# A minibinder on the strands and helices of a pneumococcal protein

The surface covered by this 94-residue minibinder belonged to a putative glycosyltransferase from Streptococcus pneumoniae. It combined an exposed, tyrosine-rich strand with a helical patch of nonpolar and charged side chains.

Target sequence: MFGGGAYITFVDSDDWLEHDALDRLYGALKKENADISIGRYNSYDETRYVYMTYVTDPDDSLEVIEGKAIMDREGVEEVRNGNWTVAVLKLFKRELLQDLPFPIGKIAEDTYWTWKVLLRASRIVYLNRCVYWYRVGLSDTLSNTWSEKRMYDEIGAREEKIAILASSDYDLTNHILIYKNRLQRVIAKLEEQNMQFTEIYRRMMEKLSLLP

Starting binder: MYREIKKLTKKAAKKYGVNANNVVDPPVDIVESMGLNFSEEQIEEIIDEILDLLAAGAKSDDEFVDIPVGGNRKFRFPTKYVQKLMKKEGEEDS

Structure prediction before any mutation:
């Protein structure tokens, strides 16, 4: 976490920023008088030597999203590429993070945390430019292995988000779609591991059976 | 959608004569990166295109094989990795 002034940004120790990332995020944030500026990212899978996401035609355009549309857009972006779901590649006003501690003991901590910060924001600016490089594999061994804890945390984070959003007039369509997709992925991984007779499998199947 | 992608990829792998278990992961990663709300017919068409691009890339002299995924994004695979994935079933390493 980098932030000694009015703004905070996060960088994982195994990742890196584009040379001009902070200048661009700050410029966008100030130009649009936003609470958060969000950039795009590239990712590299070190286990397969594959660039899994690579921005090709950045044009530096800025899109402003406000109010309840922020969480509707978070759902859309999670389906697309996850830029809004992760804690990195953003510049936040410091006050948005007040009394919102990063979750302790959870794998995929940003999945539990970032949407809560977004809920506090009134105005977001989205910059069409790569600002961040995410390394998959070395720093994400737990995230690349589907441990029981990883499975519960991935599912639980989305259950919490849906429960909170359901208490208000949000469009849940994409949030539920993502949740269903993640349940199906967890179940399939458990089947590949011959874990059909475990408690986690039974619980995940039960959760899936309750979805349309 | 995850299970559907894997199933349809394995089905499509027969058309290319490649080991189904070797090729299943790239289409899963790629299709999910494109979106999560595709019909079975759309997924099948996308998988066919992905495998066509990988098969063509395996024969290329280029260092990388690029697969566009929309939204100004692509996957980039080392050609040697793709050659390993697209190796015909039953053929020996040469």
């Amino acid at each position: 976490m980098f932030g000694g002034g009015a703004y905070i940004t996060f960088v994982d120790s195994d990742d890196w920023l584009e040379h001009d990332a902070l200048d661009r995020l700050y410029g966008a944030l100030k130009k649009e008088n936003a609470d958060i500026s969000i950039g795009r990212y590239n990712s590299y899978d070190e286990t397969r030597y594959v660039y899994m996401t690579y921005v090709t035609d950045p044009d530096d355009s800025l899109e402003v999203i406000e109010g309840k549309a922020i969480m509707d857009r978070e759902g859309v972006e999670e389906v697309r590429n996850g830029n809004w779901t992760v804690a990195v590649l953003k510049l936040f006003k410091r006050e948005l993070l007040q009394d919102l501690p990063f979750p302790i003991g959870k794998i995929a901590e940003d999945t539990y945390w970032t949407w809560k910060v977004l809920l506090r924001a009134s105005r977001i600016v989205y910059l069409n430019r790569c600002v961040y490089w995410y390394r998959v594999g070395l720093s994400d061994t737990l995230s690349n292995t589907w441990s029981e804890k990883r499975m519960y945390d991935e599912i639980g984070a989305r259950e919490e988000k849906i429960a909170i959003l359901a208490s208000s007039d949000y469009d849940l369509t994409n949030h539920i779609l993502i949740y269903k997709n993640r349940l199906q992925r967890v179940i399939a991984k458990l089947e590949e591991q011959n874990m059909q007779f475990t408690e986690i499998y039974r619980r995940m199947m039960e959760k899936l059976s309750l979805l349309p | 959608m995850y299970r559907e992608i894997k199933k349809l990829t394995k089905k499509a792998a027969k058309k290319y004569g490649v080991n189904a278990n070797n090729v299943v992961d790239p289409p899963v990663d790629i299709v999910e990166s494109m979106g999560l709300n595709f019909s079975e017919e759309q997924i099948e068409e996308i998988i066919d295109e992905i495998l066509d691009l990988l098969a063509a890339g395996a024969k290329s002299d280029d260092e990388f094989v690029d697969i566009p995924v929309g939204g100004n994004r692509k996957f980039r695979f080392p050609t040697k990795y793709v050659q390993k994935l697209m190796k015909k079933e039953g053929e020996e390493d040469s």

At the start, the binder's second strand paired with the target strand running through Tyr51 and Tyr54, while its first two helices and the loop after them met the helical patch. All structures were computed, and every effect came from comparing predicted interfaces rather than from measurement. Each mutant was judged against the baseline, the best design up to that point.

## The helical patch and the end of the strand

Against the target, the mutant carrying R3T and N37Y was predicted to perform worse than the baseline. Binder Arg3 had formed a salt bridge with target Glu191, and binder Asn37 had rested against target Leu177. Threonine cannot supply that charge and tyrosine needs more room, but the mutant could not be placed reliably, and neither substitution was tested alone.

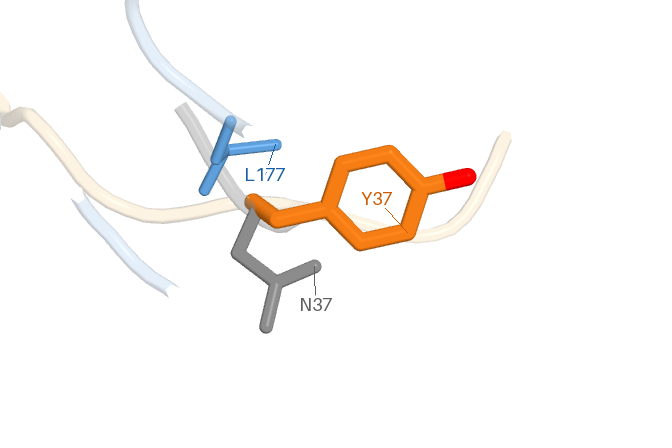
N37Y near target Leu177, overlaid on the earlier pose, with the old side chain gray, the new one orange and the target blue. These views use one predicted model apiece and draw its polar contacts as dashes; the text counts only contacts that most of the models share.

With E32S and P78Y present, the binder's hold was expected to loosen. Binder Glu32 had paired with target Arg185, while Pro78, in the binder's second strand, had lain against target Tyr49 and Val50. The new arrangement was uncertain, so either the missing charge or the bulkier ring could have been responsible.

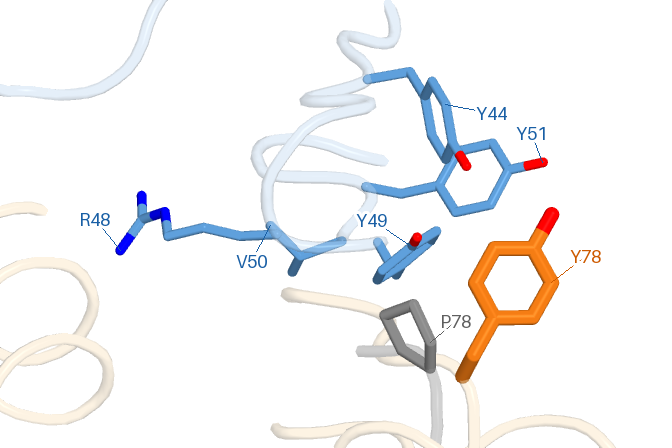
P78Y among target Tyr44, Arg48, Tyr49, Val50 and Tyr51.

G35W rendered the binder less sticky in the prediction. Gly35, in a binder loop, had only grazed target Val79, and no dependable complex emerged with tryptophan. The loop may have needed glycine's small size or backbone freedom. The starting design remained the baseline.

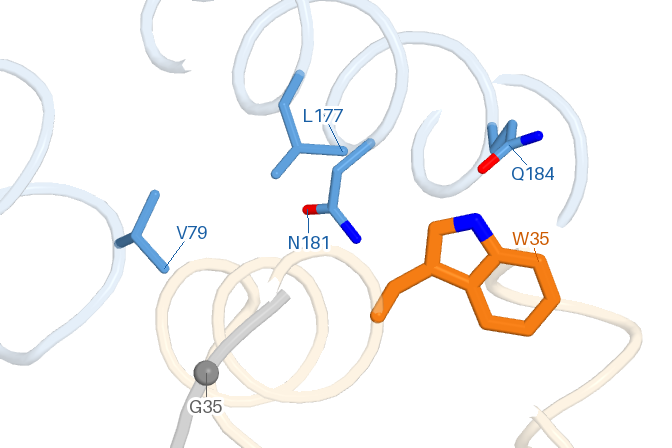
G35W overlaid on the earlier pose, near target Val79, Leu177, Asn181 and Gln184.

## The binder's loops and neighboring strands

For G71N, the direction of predicted binding was steeply upward. Gly71, in the loop before the binder's second strand, had hydrogen-bonded through its backbone to target Arg40. Asparagine kept that bond and also leaned against target Arg80, which suggested that a small, neutral, polar side chain added useful contact without disturbing the loop. This mutant became the baseline.

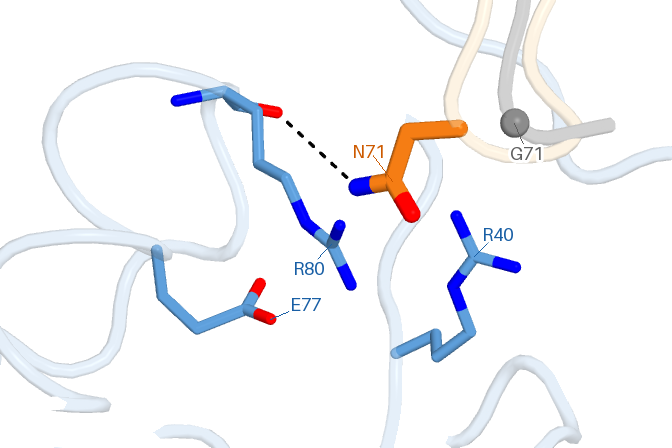
G71N with target Arg40, Glu77 and Arg80.

The N72I mutant was computed to perform far worse than the new baseline. Binder Asn72 had used its backbone to hydrogen-bond with target Thr56, and the mutant had no trustworthy placement. Isoleucine has the same backbone groups, so its branched, nonpolar side chain may have disfavored the loop shape that presented them.

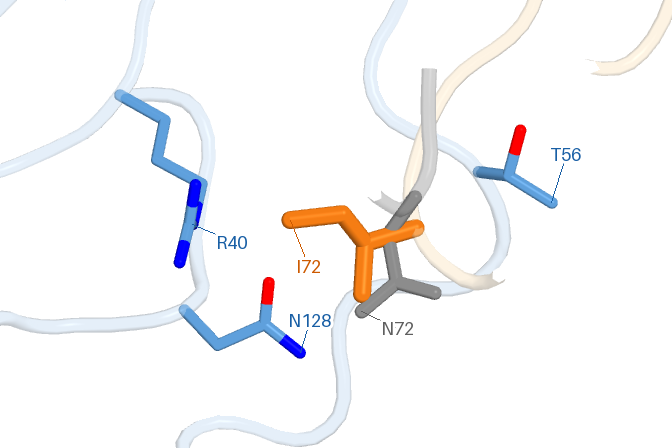
N72I with target Arg40, Thr56 and Asn128.

Once F64L was present, the modelled hold loosened greatly. Phe64, in the binder's first strand, had made only glancing contact with target Tyr51, too little to explain the result, and the mutant's position was unresolved. The ring may instead have supported the binder's own fold.

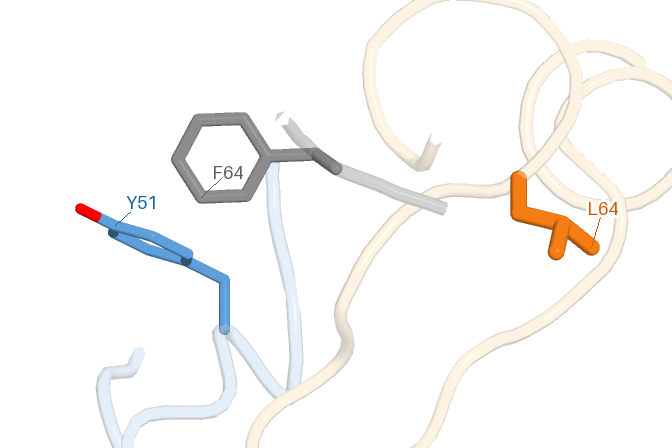
F64L overlaid on the earlier pose, beside target Tyr51.

N71D left the binder less sticky, by prediction. Binder Asp71 preserved both the backbone bond to target Arg40 and the contact with target Arg80, and it formed salt bridges to both arginines. However, it also brought a negative charge close to target Glu77. That repulsion, or the cost of stripping water from a carboxylate, plausibly outweighed the new pairings.

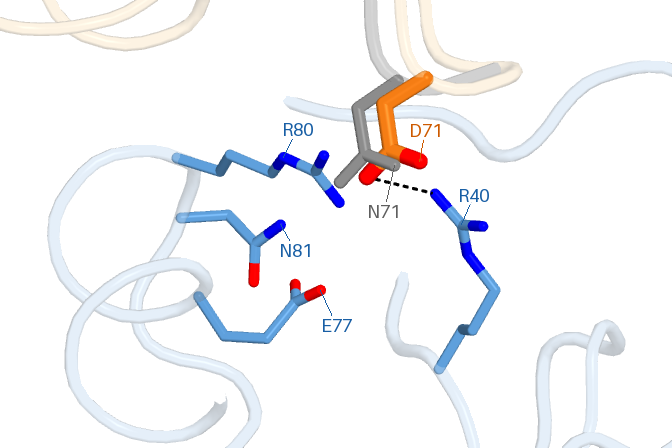
N71D among target Arg40, Glu77, Arg80 and Asn81.

For P78L, predicted binding moved downward. Binder Pro78 had touched both Tyr49 and Val50 of the target, whereas leucine reached only Tyr49. The compact proline ring seemed to fit this spot better than a larger side chain, a reading consistent with the earlier double mutant containing P78Y.

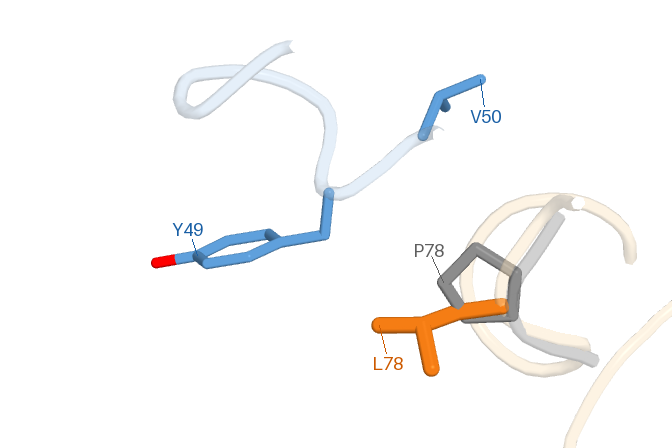
P78L beside target Tyr49 and Val50.

Against the target, the N71R mutant was predicted to fall short of the baseline. Binder Arg71 gave up asparagine's contacts with target Arg40 and Arg80 and merely brushed target Thr56 and Asp57. Binder Arg73 exchanged contact with target Thr53 for a backbone bond to Thr56, and binder Met1 gained one to target Gln184. A long, positive side chain was probably ill suited to a site between two arginines.

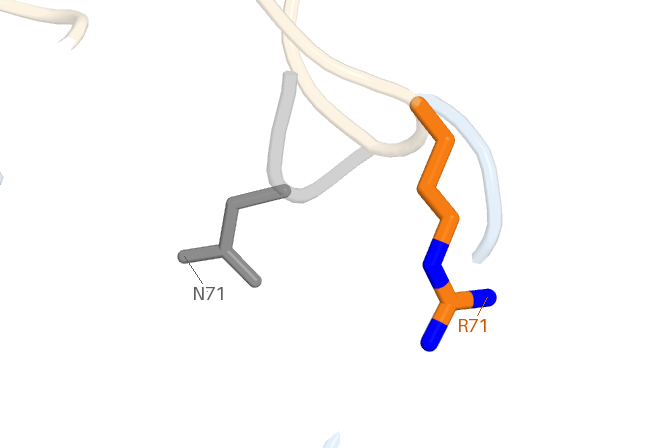
N71R, with the old binder overlaid on the new pose and no target residue near enough to draw.

With L36R in place, the binder's grip was expected to slacken sharply. Leu36, in a binder loop, had nestled against Leu177, Ile178 and Asn181 on a target helix. The mutant could not be positioned with confidence, but putting a charge against this largely nonpolar patch was a likely cause.

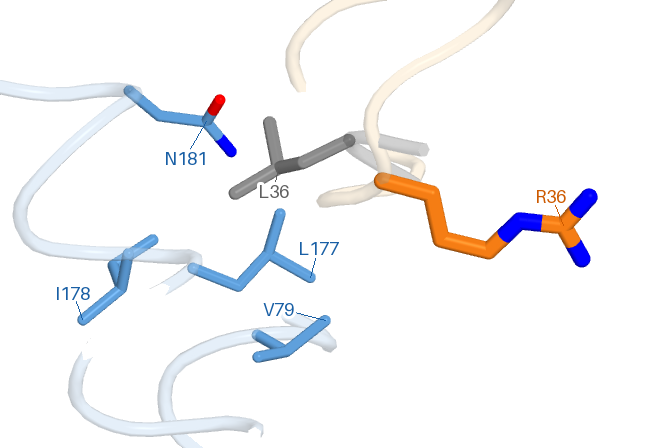
L36R with target Val79, Leu177, Ile178 and Asn181.

N71T made the modelled binder less sticky. Like arginine, threonine lost the contacts with target Arg40 and Arg80 and only skimmed Thr56 and Asp57. Binder Asn72 took over the bond to Arg40, and binder Arg73 again shifted from target Thr53 to Thr56. Being small and neutral was apparently not enough, and asparagine's reach and shape seemed to matter too. G71N remained the only substitution carried forward.

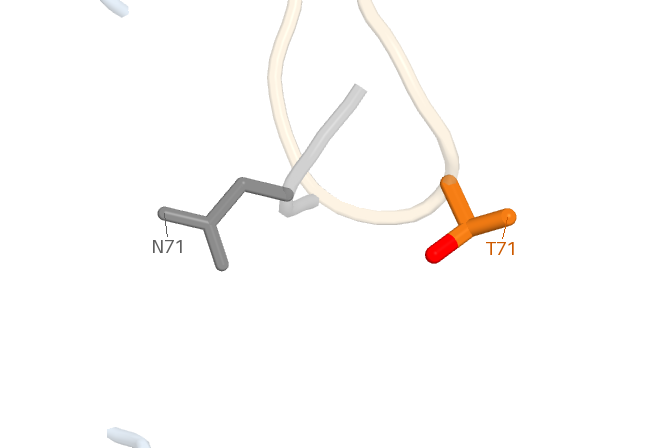
N71T, with the old binder overlaid on the new pose and no target residue within drawing range.

## The paired strand and its flanking helices

For S33D with F75L, predicted binding went sharply downward. Ser33, in the binder's second helix, had scarcely met target Asn81, whereas aspartate hydrogen-bonded to it. Binder Leu75 still lay against target Met52, as phenylalanine had, although binder Tyr2 lost contact with target Arg185. These modest changes did not explain so large a drop, and neither substitution could be blamed alone.

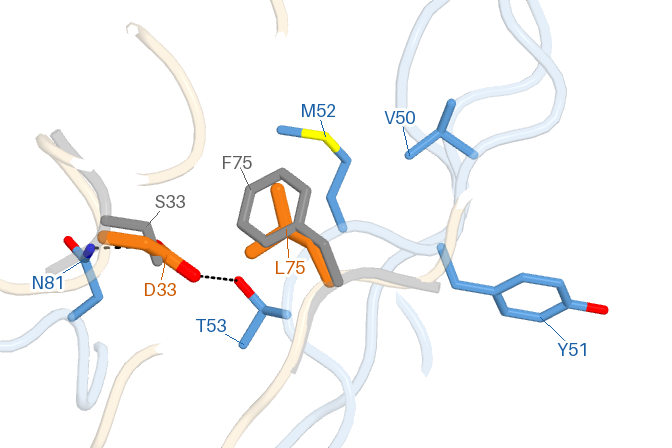
F75L and S33D with target Val50, Tyr51, Met52, Thr53 and Asn81.

The mutant combining K74A and Y81Q was predicted to outperform the baseline. Binder Ala74 kept the backbone pairing with target Tyr54 while shedding lysine's side-chain contacts with Tyr54 and Thr56. In the binder's fourth helix, Gln81 replaced tyrosine's contacts with target Arg48 and Val50 by a hydrogen bond to the Arg48 backbone.

Elsewhere, binder Phe75 and Arg76 gained contacts with target Val50 and Tyr54, respectively, and binder Arg73 no longer sat near the like charge of target Arg40. Binder Tyr2 lost its contact with target Arg185, and binder Lys6 its salt bridge to target Glu192. The strand may have settled more comfortably, but the credit could not be divided. Both substitutions entered the baseline.

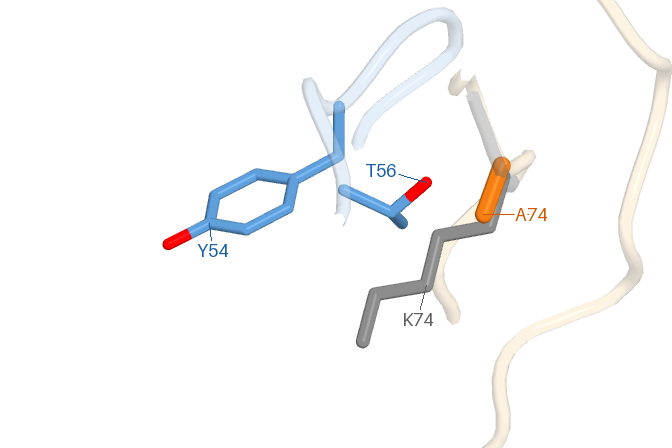
K74A beside target Tyr54 and Thr56.

When Q81E was added, the computed hold weakened. Binder Glu81 rested against target Tyr49 instead of bonding to the Arg48 backbone. Hydrogen bonds from binder Ser33 to target Asn81 and from binder Asn71 to target Arg80 also disappeared. Glutamine's side chain can donate a hydrogen bond to a backbone carbonyl and glutamate's cannot, which may explain the difference. Gln81 stayed.

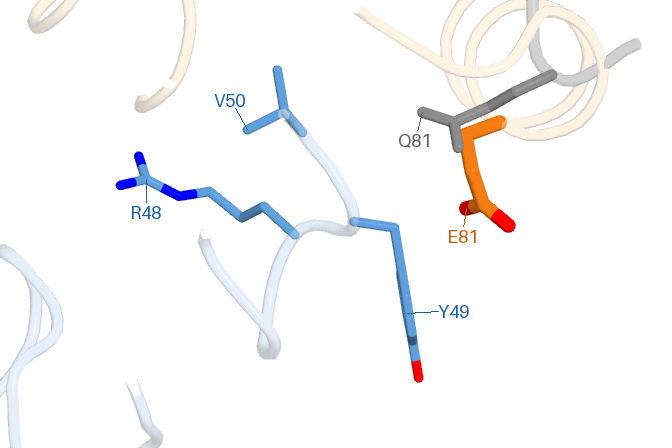
Q81E with target Arg48, Tyr49 and Val50.

R76M rendered the binder stickier in the prediction, and it was kept. Binder Arg76 had paired its backbone with target Tyr51 and lain against Tyr51 and Tyr54. Methionine paired with target Met52 instead and contacted Met52 and Tyr54, where a flexible, nonpolar side chain plausibly fitted better.

Farther away, binder Tyr2 gained contacts with target Arg185 and Ala188 and a hydrogen bond to Glu192. Binder Arg73 stopped leaning on target Thr53, and the same Ser33 and Asn71 bonds vanished as with Q81E, so losing those bonds did not by itself decide the outcome.

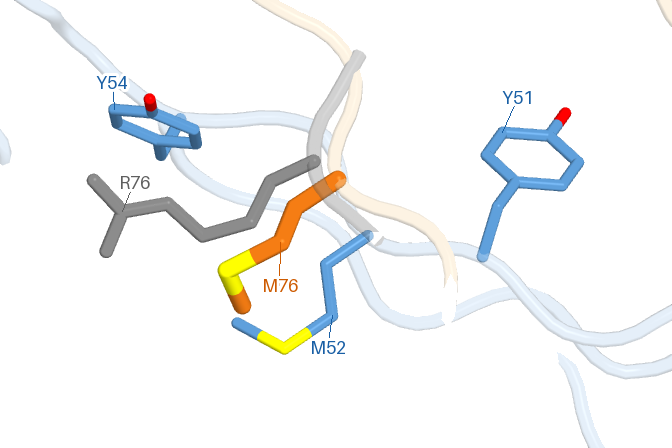
R76M with target Tyr51, Met52 and Tyr54.

## The whole interface

The best design carried G71N, K74A, R76M and Y81Q. It was predicted to bind far better than the start, with a confidently modelled interface.

Final binder: MYREIKKLTKKAAKKYGVNANNVVDPPVDIVESMGLNFSEEQIEEIIDEILDLLAAGAKSDDEFVDIPVGNNRAFMFPTKQVQKLMKKEGEEDS

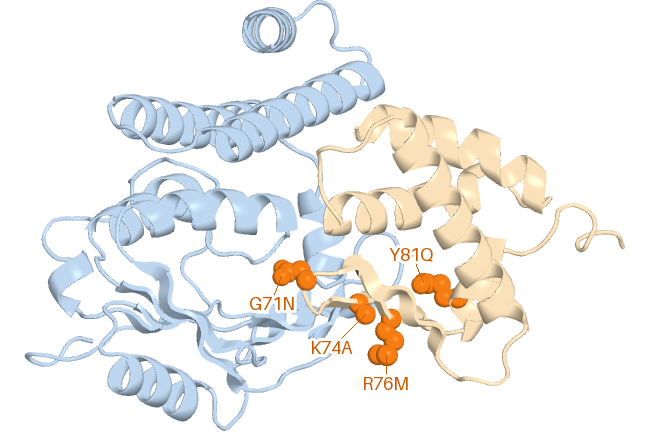
The final complex, with the target pale blue, the binder pale orange and the side chains changed by G71N, K74A, R76M and Y81Q as orange spheres.

The predictions favored a binder whose residues 72, 74 and 76 paired backbone to backbone with target Thr56, Tyr54 and Met52. Along that stretch they preferred asparagine at 71 and 72, nonpolar methionine at 76 and compact proline at 78. A small Ala74 and a hydrogen-donating Gln81 were favored together. On the helical patch, the best design kept nonpolar Leu36 against target Leu177 and Ile178, with binder Arg3, Lys6 and Glu32 meeting opposite charges. Support for keeping Arg3, Glu32 and aromatic Phe75 came only from double mutants, and Lys6 was never varied.

The predictions argued against arginine at binder position 36, either charge or threonine at 71, isoleucine at 72, leucine at 78 and glutamate at 81. They also disfavored enlarging Gly35 to tryptophan or trimming Phe64 to leucine, even though both residues had made little contact with the target.